# A Nanobody Against a Paenisporosarcina DUF1934 Protein

The target was a DUF1934 domain-containing protein from Paenisporosarcina. Its site lay mostly on β-strands, with adjoining loops, and mixed aliphatic side chains and tyrosines with polar and charged groups.

Target sequence: MNTKVKVRLKTTIRQPNEEPEIYELWATGTLIEKDETSYLKYAEVQDDKDVNTTVKMGETEALVLRSGGINMRLPFIKDSEQTGSYDSEYGMLMVTTNTRQMTFEQNEHDGHFVVQYDLDVSGQPVGEYTLEFHYTEGSQ

Starting nanobody (VHH), 116 residues: EVQLVESGGGLVQPGRSLTLSCAASGFSSSANIMGWYRQAPGKQRELVAAILVVGTNYADSVKGRFTISRDNAKNSIYLQMNSLRPEDTALYYCAAKPILLTQPYWGQGTQVTVSS

Predicted starting complex, target first:
């Protein structure tokens, strides 16, 4: 089942002794519900290149995939460390997520998916990330 | 609010050096990929050099001549440009992208002109 949605992604990045950095993205996308699994898909443009994002949402496992102008695989398992990849104009980077919290709540008209994790890049700590996806059925 | 302010551009003779600076505010430089891009008239914007927590990346055309560096205390990055050539003439932009985000922030650019 495919439903058009309005998507807001809020990314919060925290580092010791610094104010949080907050980034927001708005997009239109599609909620896909298949085999008891919910996927959120949307597109964005970065430097005149399309980037397509797919989010597999869940309460214990999740996956963020990006393809196009960048290619990225960011897996999450609650209370676990996972290894992903980020391939961009900067080259390929191995990334590691250590997921602290994950929640997924969905009702008839909207949904809210949150994952909080520590990010390492090539073995170096980068910060604590919180991704908050909010989507609303998008007739308007 | 995220801001990136470049400085240090100018007119120089071939074979000389320049140092570009980019001061950042509204975010921590250590949590971002930061870098220098350049665009000559009629050409596409191209990556010159990038720096992140671990490692650097350079365009082939500048390897061995340009060095990117970072000063976290000043929330700034620098581009040391040595052995400048006429083909390095361009508008040089500072860019920042939080790790794993897709949308970069751009400065307004600083002009570098290499001419006799």
């Amino acid at each position: 089942m495919n439903t058009k949605v309005k998507v807001r992604l809020k990314t919060t990045i925290r580092q010791p002794n610094e104010e949080p950095e907050i980034y927001e993205l708005w997009a239109t996308g599609t909620l896909i519900e298949k085999d008891e699994t919910s996927y959120l898909k949307y597109a964005e443009v970065q430097d005149d290149k399309d980037v397509n994002t797919t989010v597999k949402m869940g309460e214990t496992e999740a996956l963020v995939l990006r393809s196009g102008g960048i290619n990225m695989r960011l897996p999450f398992i609650k209370d676990s460390e996972q290894t992903g990849s980020y391939d961009s104009e900067y080259g390929m980077l191995m990334v590691t997520t250590n997921t602290r919290q994950m929640t997924f709540e969905q009702n008839e008209h909207d949904g809210h998916f949150v994952v909080q994790y520590d990010l390492d890049v090539s073995g170096q700590p980068v910060g604590e990330y919180t991704l908050e996806f909010h989507y609303t059925e998008g007739s308007q | 609010e995220v801001q990136l302010v470049e400085s240090g551009g100018g007119l120089v003779q071939p074979g000389r050096s320049l140092t570009l600076s980019c001061a950042a505010s509204g975010f921590s430089s250590s949590a971002n990929i930061m870098g220098w891009y350049r665009q000559a008239p009629g050409k596409q914007r191209e990556l010159v050099a990038a720096i992140l927590v671990v490692g650097t990346n350079y365009a082939d055309s500048v390897k061995g001549r340009f060095t990117i560096s970072r000063d976290n205390a000043k929330n700034s990055i620098y581009l040391q440009m040595n052995s400048l050539r006429p083909e390095d003439t361009a508008l040089y932009y500072c860019a920042a992208k939080p790790i794993l985000l897709t949308q970069p922030y751009w400065g307004q650019g600083t002009q570098v002109t290499v001419s006799s």

Numbering runs sequentially along each chain, not by an antibody scheme. All structures and binding outcomes were computed rather than measured.

Initially, the binder's Ile33, Leu47, Ala50 and Lys97 gathered around target Tyr90, while CDR3 made backbone hydrogen bonds to target Arg66 and Tyr129. Each design was built on the best one so far, called the template.

## Ile99 to Leu

Benchmarked against the template, this CDR3 change ranked about equally for predicted binding. Isoleucine had touched target Leu119 and Val126 and made the backbone bond to target Tyr129. Leucine rested against target Tyr86 instead, perhaps in compensation. The template kept isoleucine.

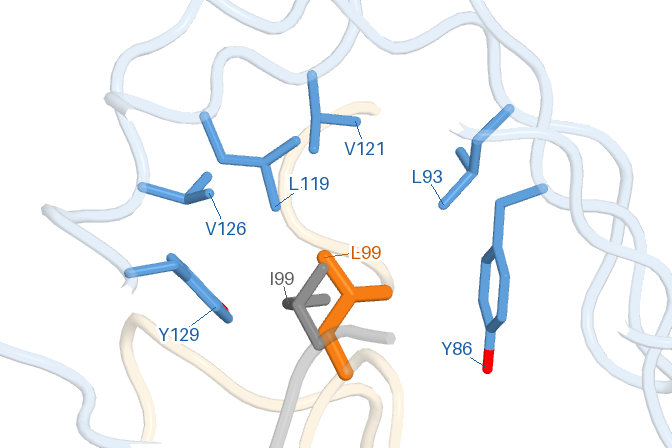
Ile99 to Leu near target Tyr86, Leu119 and Val126, with the old side chain gray, the new one orange and target residues blue. Each close-up shows one of several predicted models, with close polar atoms joined by dashes; a bond that most other predictions lack is treated as absent in the text.

## Leu101 to Met

With methionine at this CDR3 position, modelled engagement likely remained steady. The flexible chain preserved contact with target Thr11 and Tyr23 and added target Ile13, but the binder's Ser28 lost its hydrogen bonds. Leucine stayed.

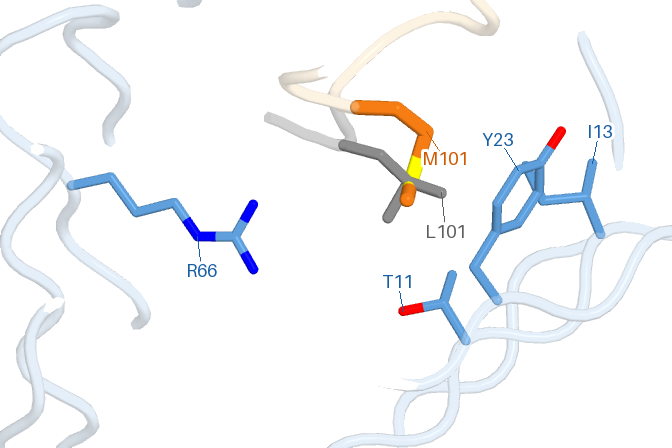
Leu101 to Met near target Thr11, Ile13 and Tyr23.

## Leu101 to Trp

Calculations indicated that tryptophan here was roughly neutral toward complex formation. Its large ring kept target Thr11 and traded target Tyr23 for Val64, Arg66, Met72 and Leu131. Losses elsewhere, including the hydrogen bond from binder Thr102 to target Glu44, may have offset the wider reach. The change was set aside.

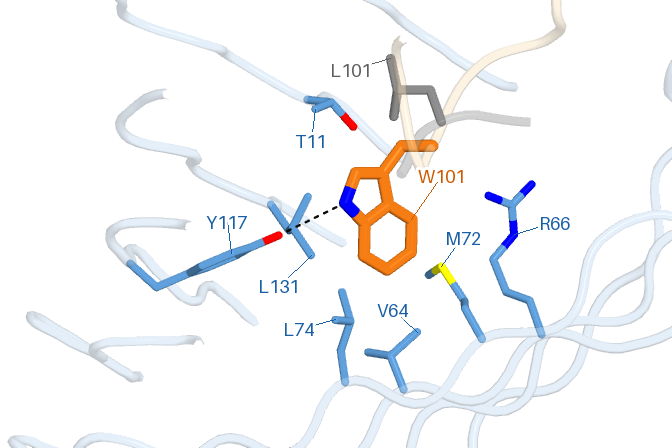
Leu101 to Trp near target Val64, Arg66, Met72 and Leu131.

## Ile33 to Met

With this CDR1 change in place, predicted binding stayed level. Methionine reached target Tyr86 as well as Tyr90, but binder Lys97 lost its contact with the latter. The template was unchanged.

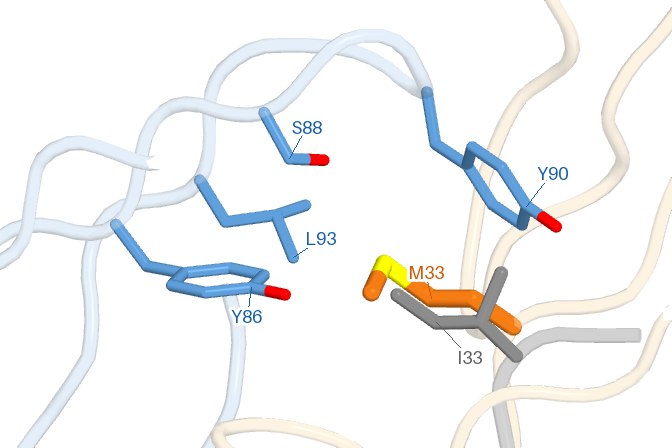
Ile33 to Met near target Tyr86 and Tyr90.

## Pro104 to Glu

Expected affinity improved over the template with glutamate at this CDR3 position. Proline had only grazed target Gln46 and Asp47. Glutamate formed a salt bridge with target Lys49, and binder Lys97 gained another with target Glu89. These pairs apparently outweighed the like charges that also drew close: Glu104 to target Asp47, and Lys97 to target Lys49. This design became the template.

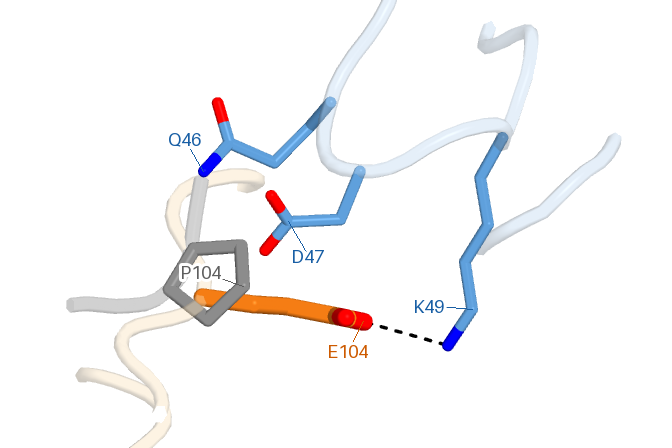
Pro104 to Glu near target Gln46, Asp47 and Lys49.

## Leu100 to Gly

Removing this CDR3 side chain seemed to help predicted binding. Leucine's contacts with target Met72, Leu74, Tyr86 and Leu119 vanished, while the backbone bond to target Arg66 survived. Elsewhere, target Asp47 gained a salt bridge with binder Arg45 and contact with binder Trp106. Lost packing hardly explains a gain, but glycine's freedom may have let the loop settle more comfortably. Gly100 was carried forward.

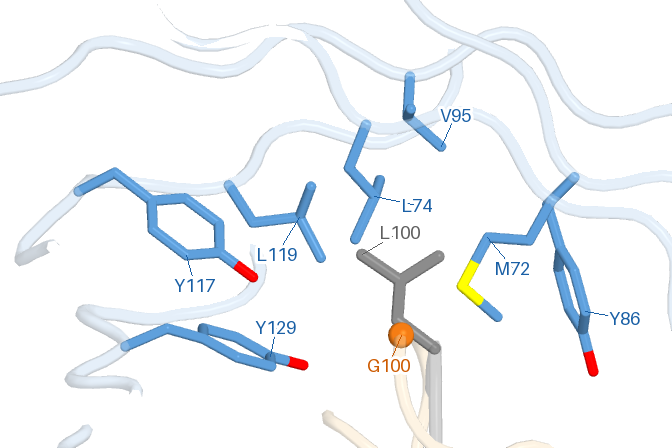
Leu100 to Gly near target Met72, Leu74, Tyr86 and Leu119.

## Ile99 to Leu, beside Gly100

Compared with the new template, leucine ranked about equally for computed binding. It retained isoleucine's contact with target Val126 and backbone bond to target Tyr129. An added contact with target Val121 brought no evident benefit, and isoleucine remained.

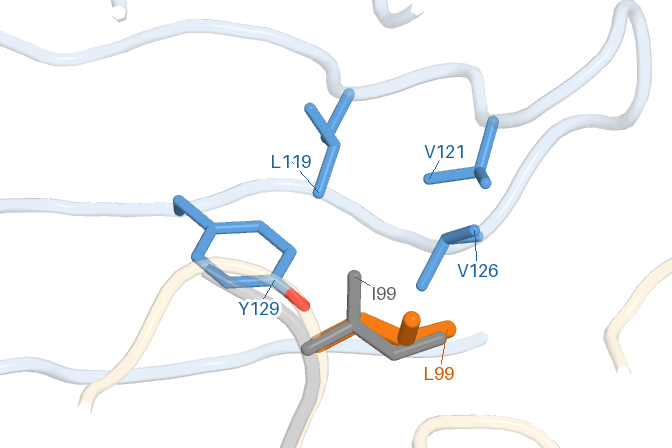
Ile99 to Leu near target Val121, Val126 and Tyr129.

## Ile33 to Leu

This CDR1 design's predicted engagement likely held steady. Leucine extended from target Tyr90 to target Tyr86 and Leu93. As with methionine, touching more of this nonpolar patch was not enough, and the change was not kept.

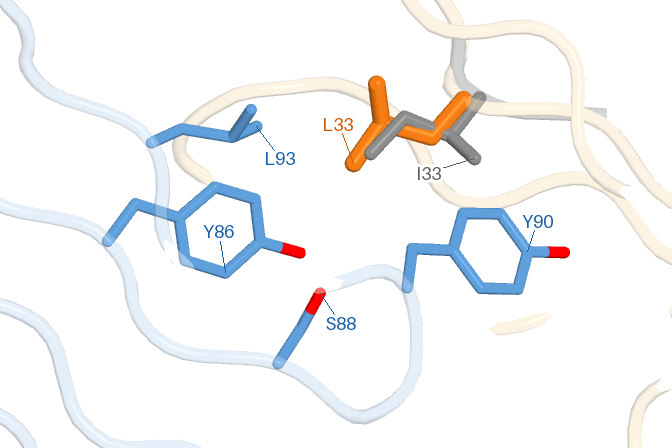
Ile33 to Leu near target Tyr86, Tyr90 and Leu93.

## Asn57 to Lys, Lys97 to Met and Leu101 to Gln

Calculations indicated that these changes together disfavored complex formation. In CDR2, Lys57 lay against target Tyr90 without asparagine's hydrogen bond to that residue's backbone. In CDR3, Met97 touched the same tyrosine but gave up the salt bridge to target Glu89, while Gln101 kept leucine's partners, target Thr11 and Tyr23. The bridge from binder Arg45 to target Asp47 also disappeared. Lost polar pairing was a plausible cause, though no change was isolated. None was adopted.

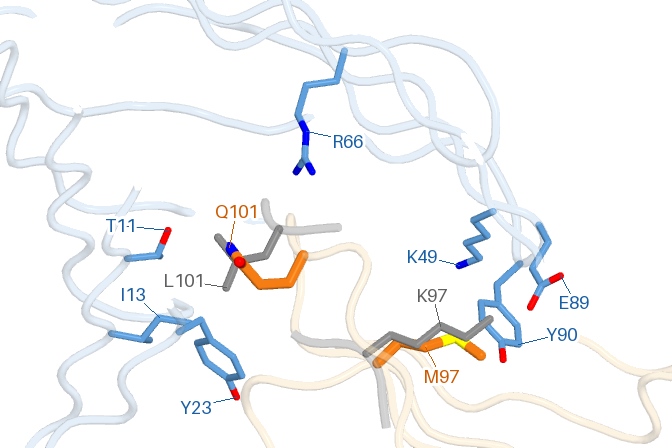
Leu101 to Gln and Lys97 to Met with target Thr11, Tyr23, Glu89 and Tyr90.

## Ser28 to Arg

With arginine at this CDR1 position, modelled binding stayed level. Serine's hydrogen bond to target Glu18 gave way to a backbone bond with target Glu21. The new charge formed no salt bridge with either, and serine was retained.

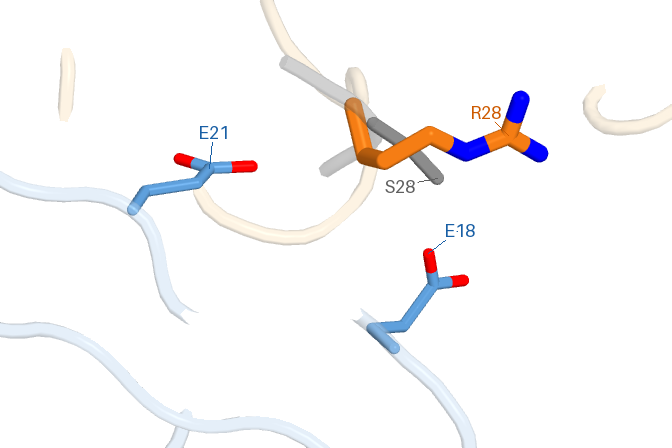
Ser28 to Arg near target Glu18 and Glu21.

## Lys97 to Gln, Ile99 to Leu and Gln103 to Arg

Predicted affinity showed an improvement with these CDR3 changes combined. Gln97 surrendered the salt bridge to target Glu89 but escaped the like charge of target Lys49, settling against target Ile70, Tyr86 and Tyr90. Leu99 added target Tyr86, Leu93 and Leu119 to isoleucine's contacts. Arg103, like its predecessor, only skimmed the target. Broader packing may have repaid several hydrogen bonds lost elsewhere, but this design could not apportion the credit. All three entered the template.

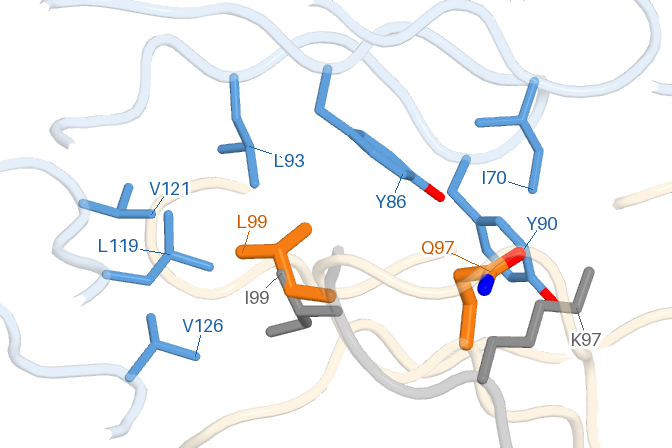
Ile99 to Leu and Lys97 to Gln with target Ile70, Tyr86, Tyr90, Leu93 and Leu119.

## Leu52 to Ile

This CDR2 change appeared to hurt predicted binding. Leucine had fitted against target Gly91 and Leu93, whereas isoleucine scarcely reached the latter. Binder Ile33 and Leu99 also lost hold of target Leu93. Branching nearer the backbone presumably suited this surface less well, and leucine stayed.

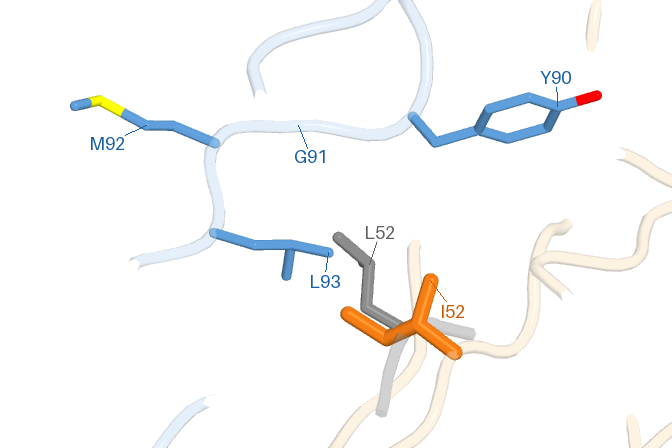
Leu52 to Ile near target Tyr90, Gly91 and Leu93.

## Val53 to Glu, Leu99 to Gln and Arg103 to Ala

Against the template, this design ranked far lower for predicted binding. Val53 in CDR2 had touched target Val121, Gln124 and Val126, Leu99 had occupied the adjoining nonpolar patch, and Arg103 had been peripheral. The design could not be placed reliably, so its contacts were unknown. Charged and polar groups would probably be costly to bury there, but the individual effects were unresolved. The design was discarded.

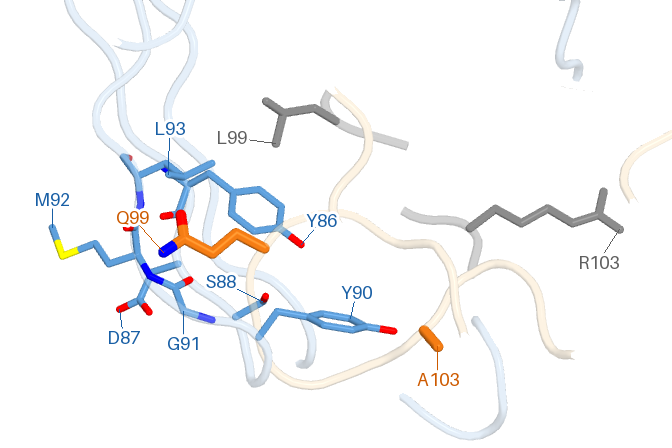
Leu99 to Gln and Arg103 to Ala, overlaid on the template's pose, with target Tyr86, Tyr90 and Leu93.

## Glu104 to Ile

With isoleucine at this CDR3 position, modelled engagement likely faded. Glutamate had made a salt bridge with target Lys49 and a hydrogen bond with target Tyr90. Isoleucine could make neither and, like the original proline, merely brushed target Gln46 and Asp47. Both comparisons pointed to the value of the carboxylate, which was kept.

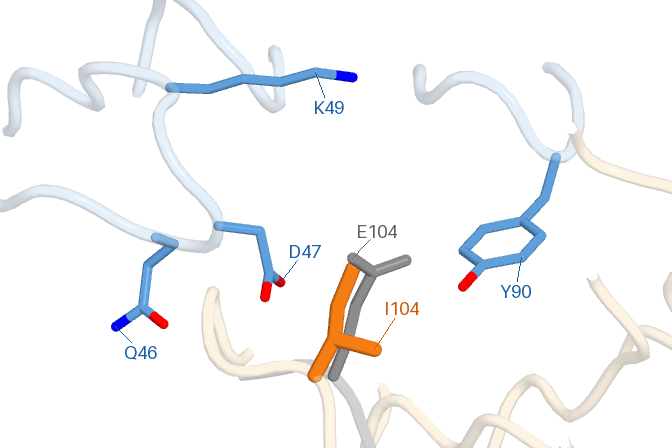
Glu104 to Ile near target Asp47, Lys49 and Tyr90.

## Pro98 to Val

Calculations indicated that this CDR3 change favored complex formation. Proline had grazed target Tyr23, and valine only brushed target Ile13, Tyr23 and Tyr129, so direct contact explained little. Removing the ring may have allowed adjustments elsewhere: binder Gln97 and Ser29 gained hydrogen bonds to target Tyr86 and Gln15, respectively, and binder Arg45 paired with target Asp48. Val98 joined the template.

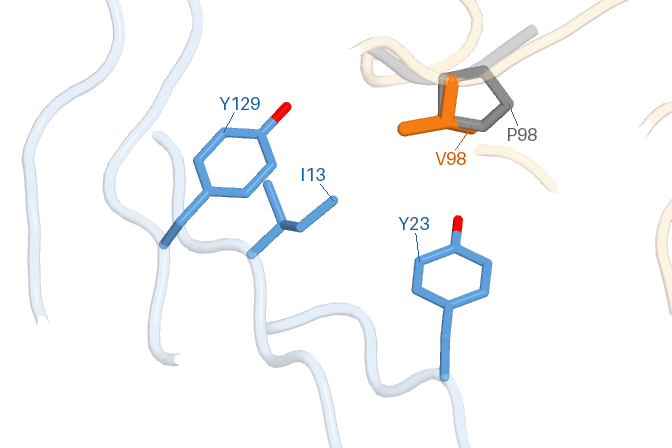
Pro98 to Val near target Ile13, Tyr23 and Tyr129.

## Leu99 to Ile

With isoleucine restored, predicted binding fell. Contact with target Tyr86 and the backbone bond to target Tyr129 persisted, but target Leu93 and Leu119 were exchanged for target Val121. Since the isomers had tied earlier, leucine's advantage probably depended on the altered loop around it. Leucine was retained.

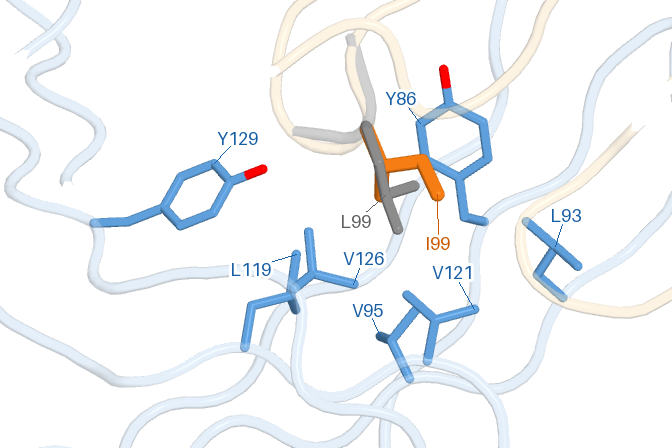
Leu99 to Ile near target Tyr86, Leu93, Leu119 and Val121.

## Asn32 to Leu

Computed affinity improved on the template with this CDR1 change. Asparagine had lightly touched target Val126, and leucine found no consistent partner, so its own contacts did not explain the gain. The effect may have been indirect, since binder Leu99 regained target Val126 and binder Gln97 nestled against target Tyr86, although the salt bridge to target Asp48 was lost. The change was kept.

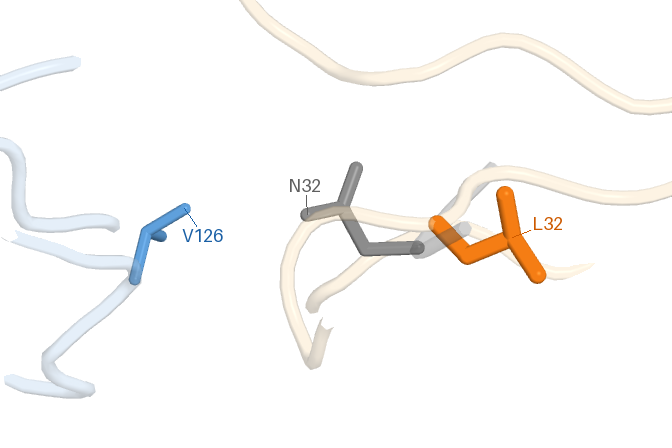
Asn32 to Leu near target Val126.

## The resulting nanobody

The best design carried Leu32, Gln97, Val98, Leu99, Gly100, Arg103 and Glu104. It ranked far above the start for predicted binding, with a confidently modelled interface.

Final sequence: EVQLVESGGGLVQPGRSLTLSCAASGFSSSALIMGWYRQAPGKQRELVAAILVVGTNYADSVKGRFTISRDNAKNSIYLQMNSLRPEDTALYYCAAQVLGLTREYWGQGTQVTVSS

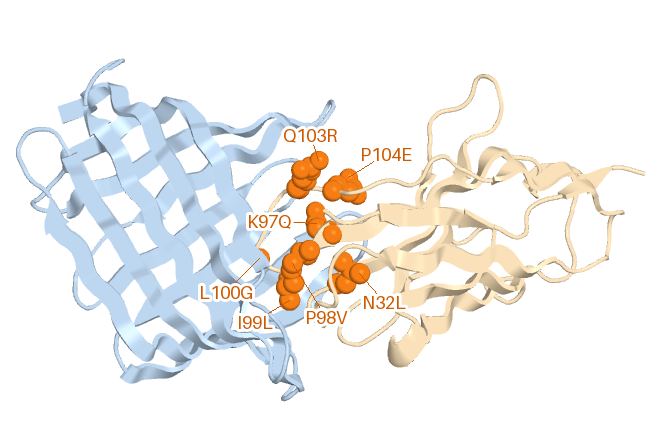
The final complex, with the target pale blue, the binder pale orange and side chains differing from the start as orange spheres.

## What the target wanted

The predictions favored a binder that enclosed target Tyr90, here with Ile33, Tyr37, Leu47, Ala50, Leu52 and Gln97, while Asn57 bonded to its backbone. On the neighbouring nonpolar patch, which included target Leu93, shape mattered: leucine outperformed isoleucine at binder position 52 and, in the remodelled CDR3, at 99. Binder position 104 favored glutamate, paired with target Lys49 and Tyr90.

The calculations also preferred binder Gly100, Val98 and Leu32, none of which offered much side-chain contact, with CDR3 still bonded through its backbone to target Arg66 and Tyr129. Extra contacts at binder positions 33 and 101, or a positive charge at 28, earned no clear predicted gain. Besides the isoleucine substitutions at 52, 99 and 104, the predictions argued against combined changes that stripped polar pairs around target Glu89 and Tyr90, and most strongly against the combination that made binder positions 53 and 99 polar.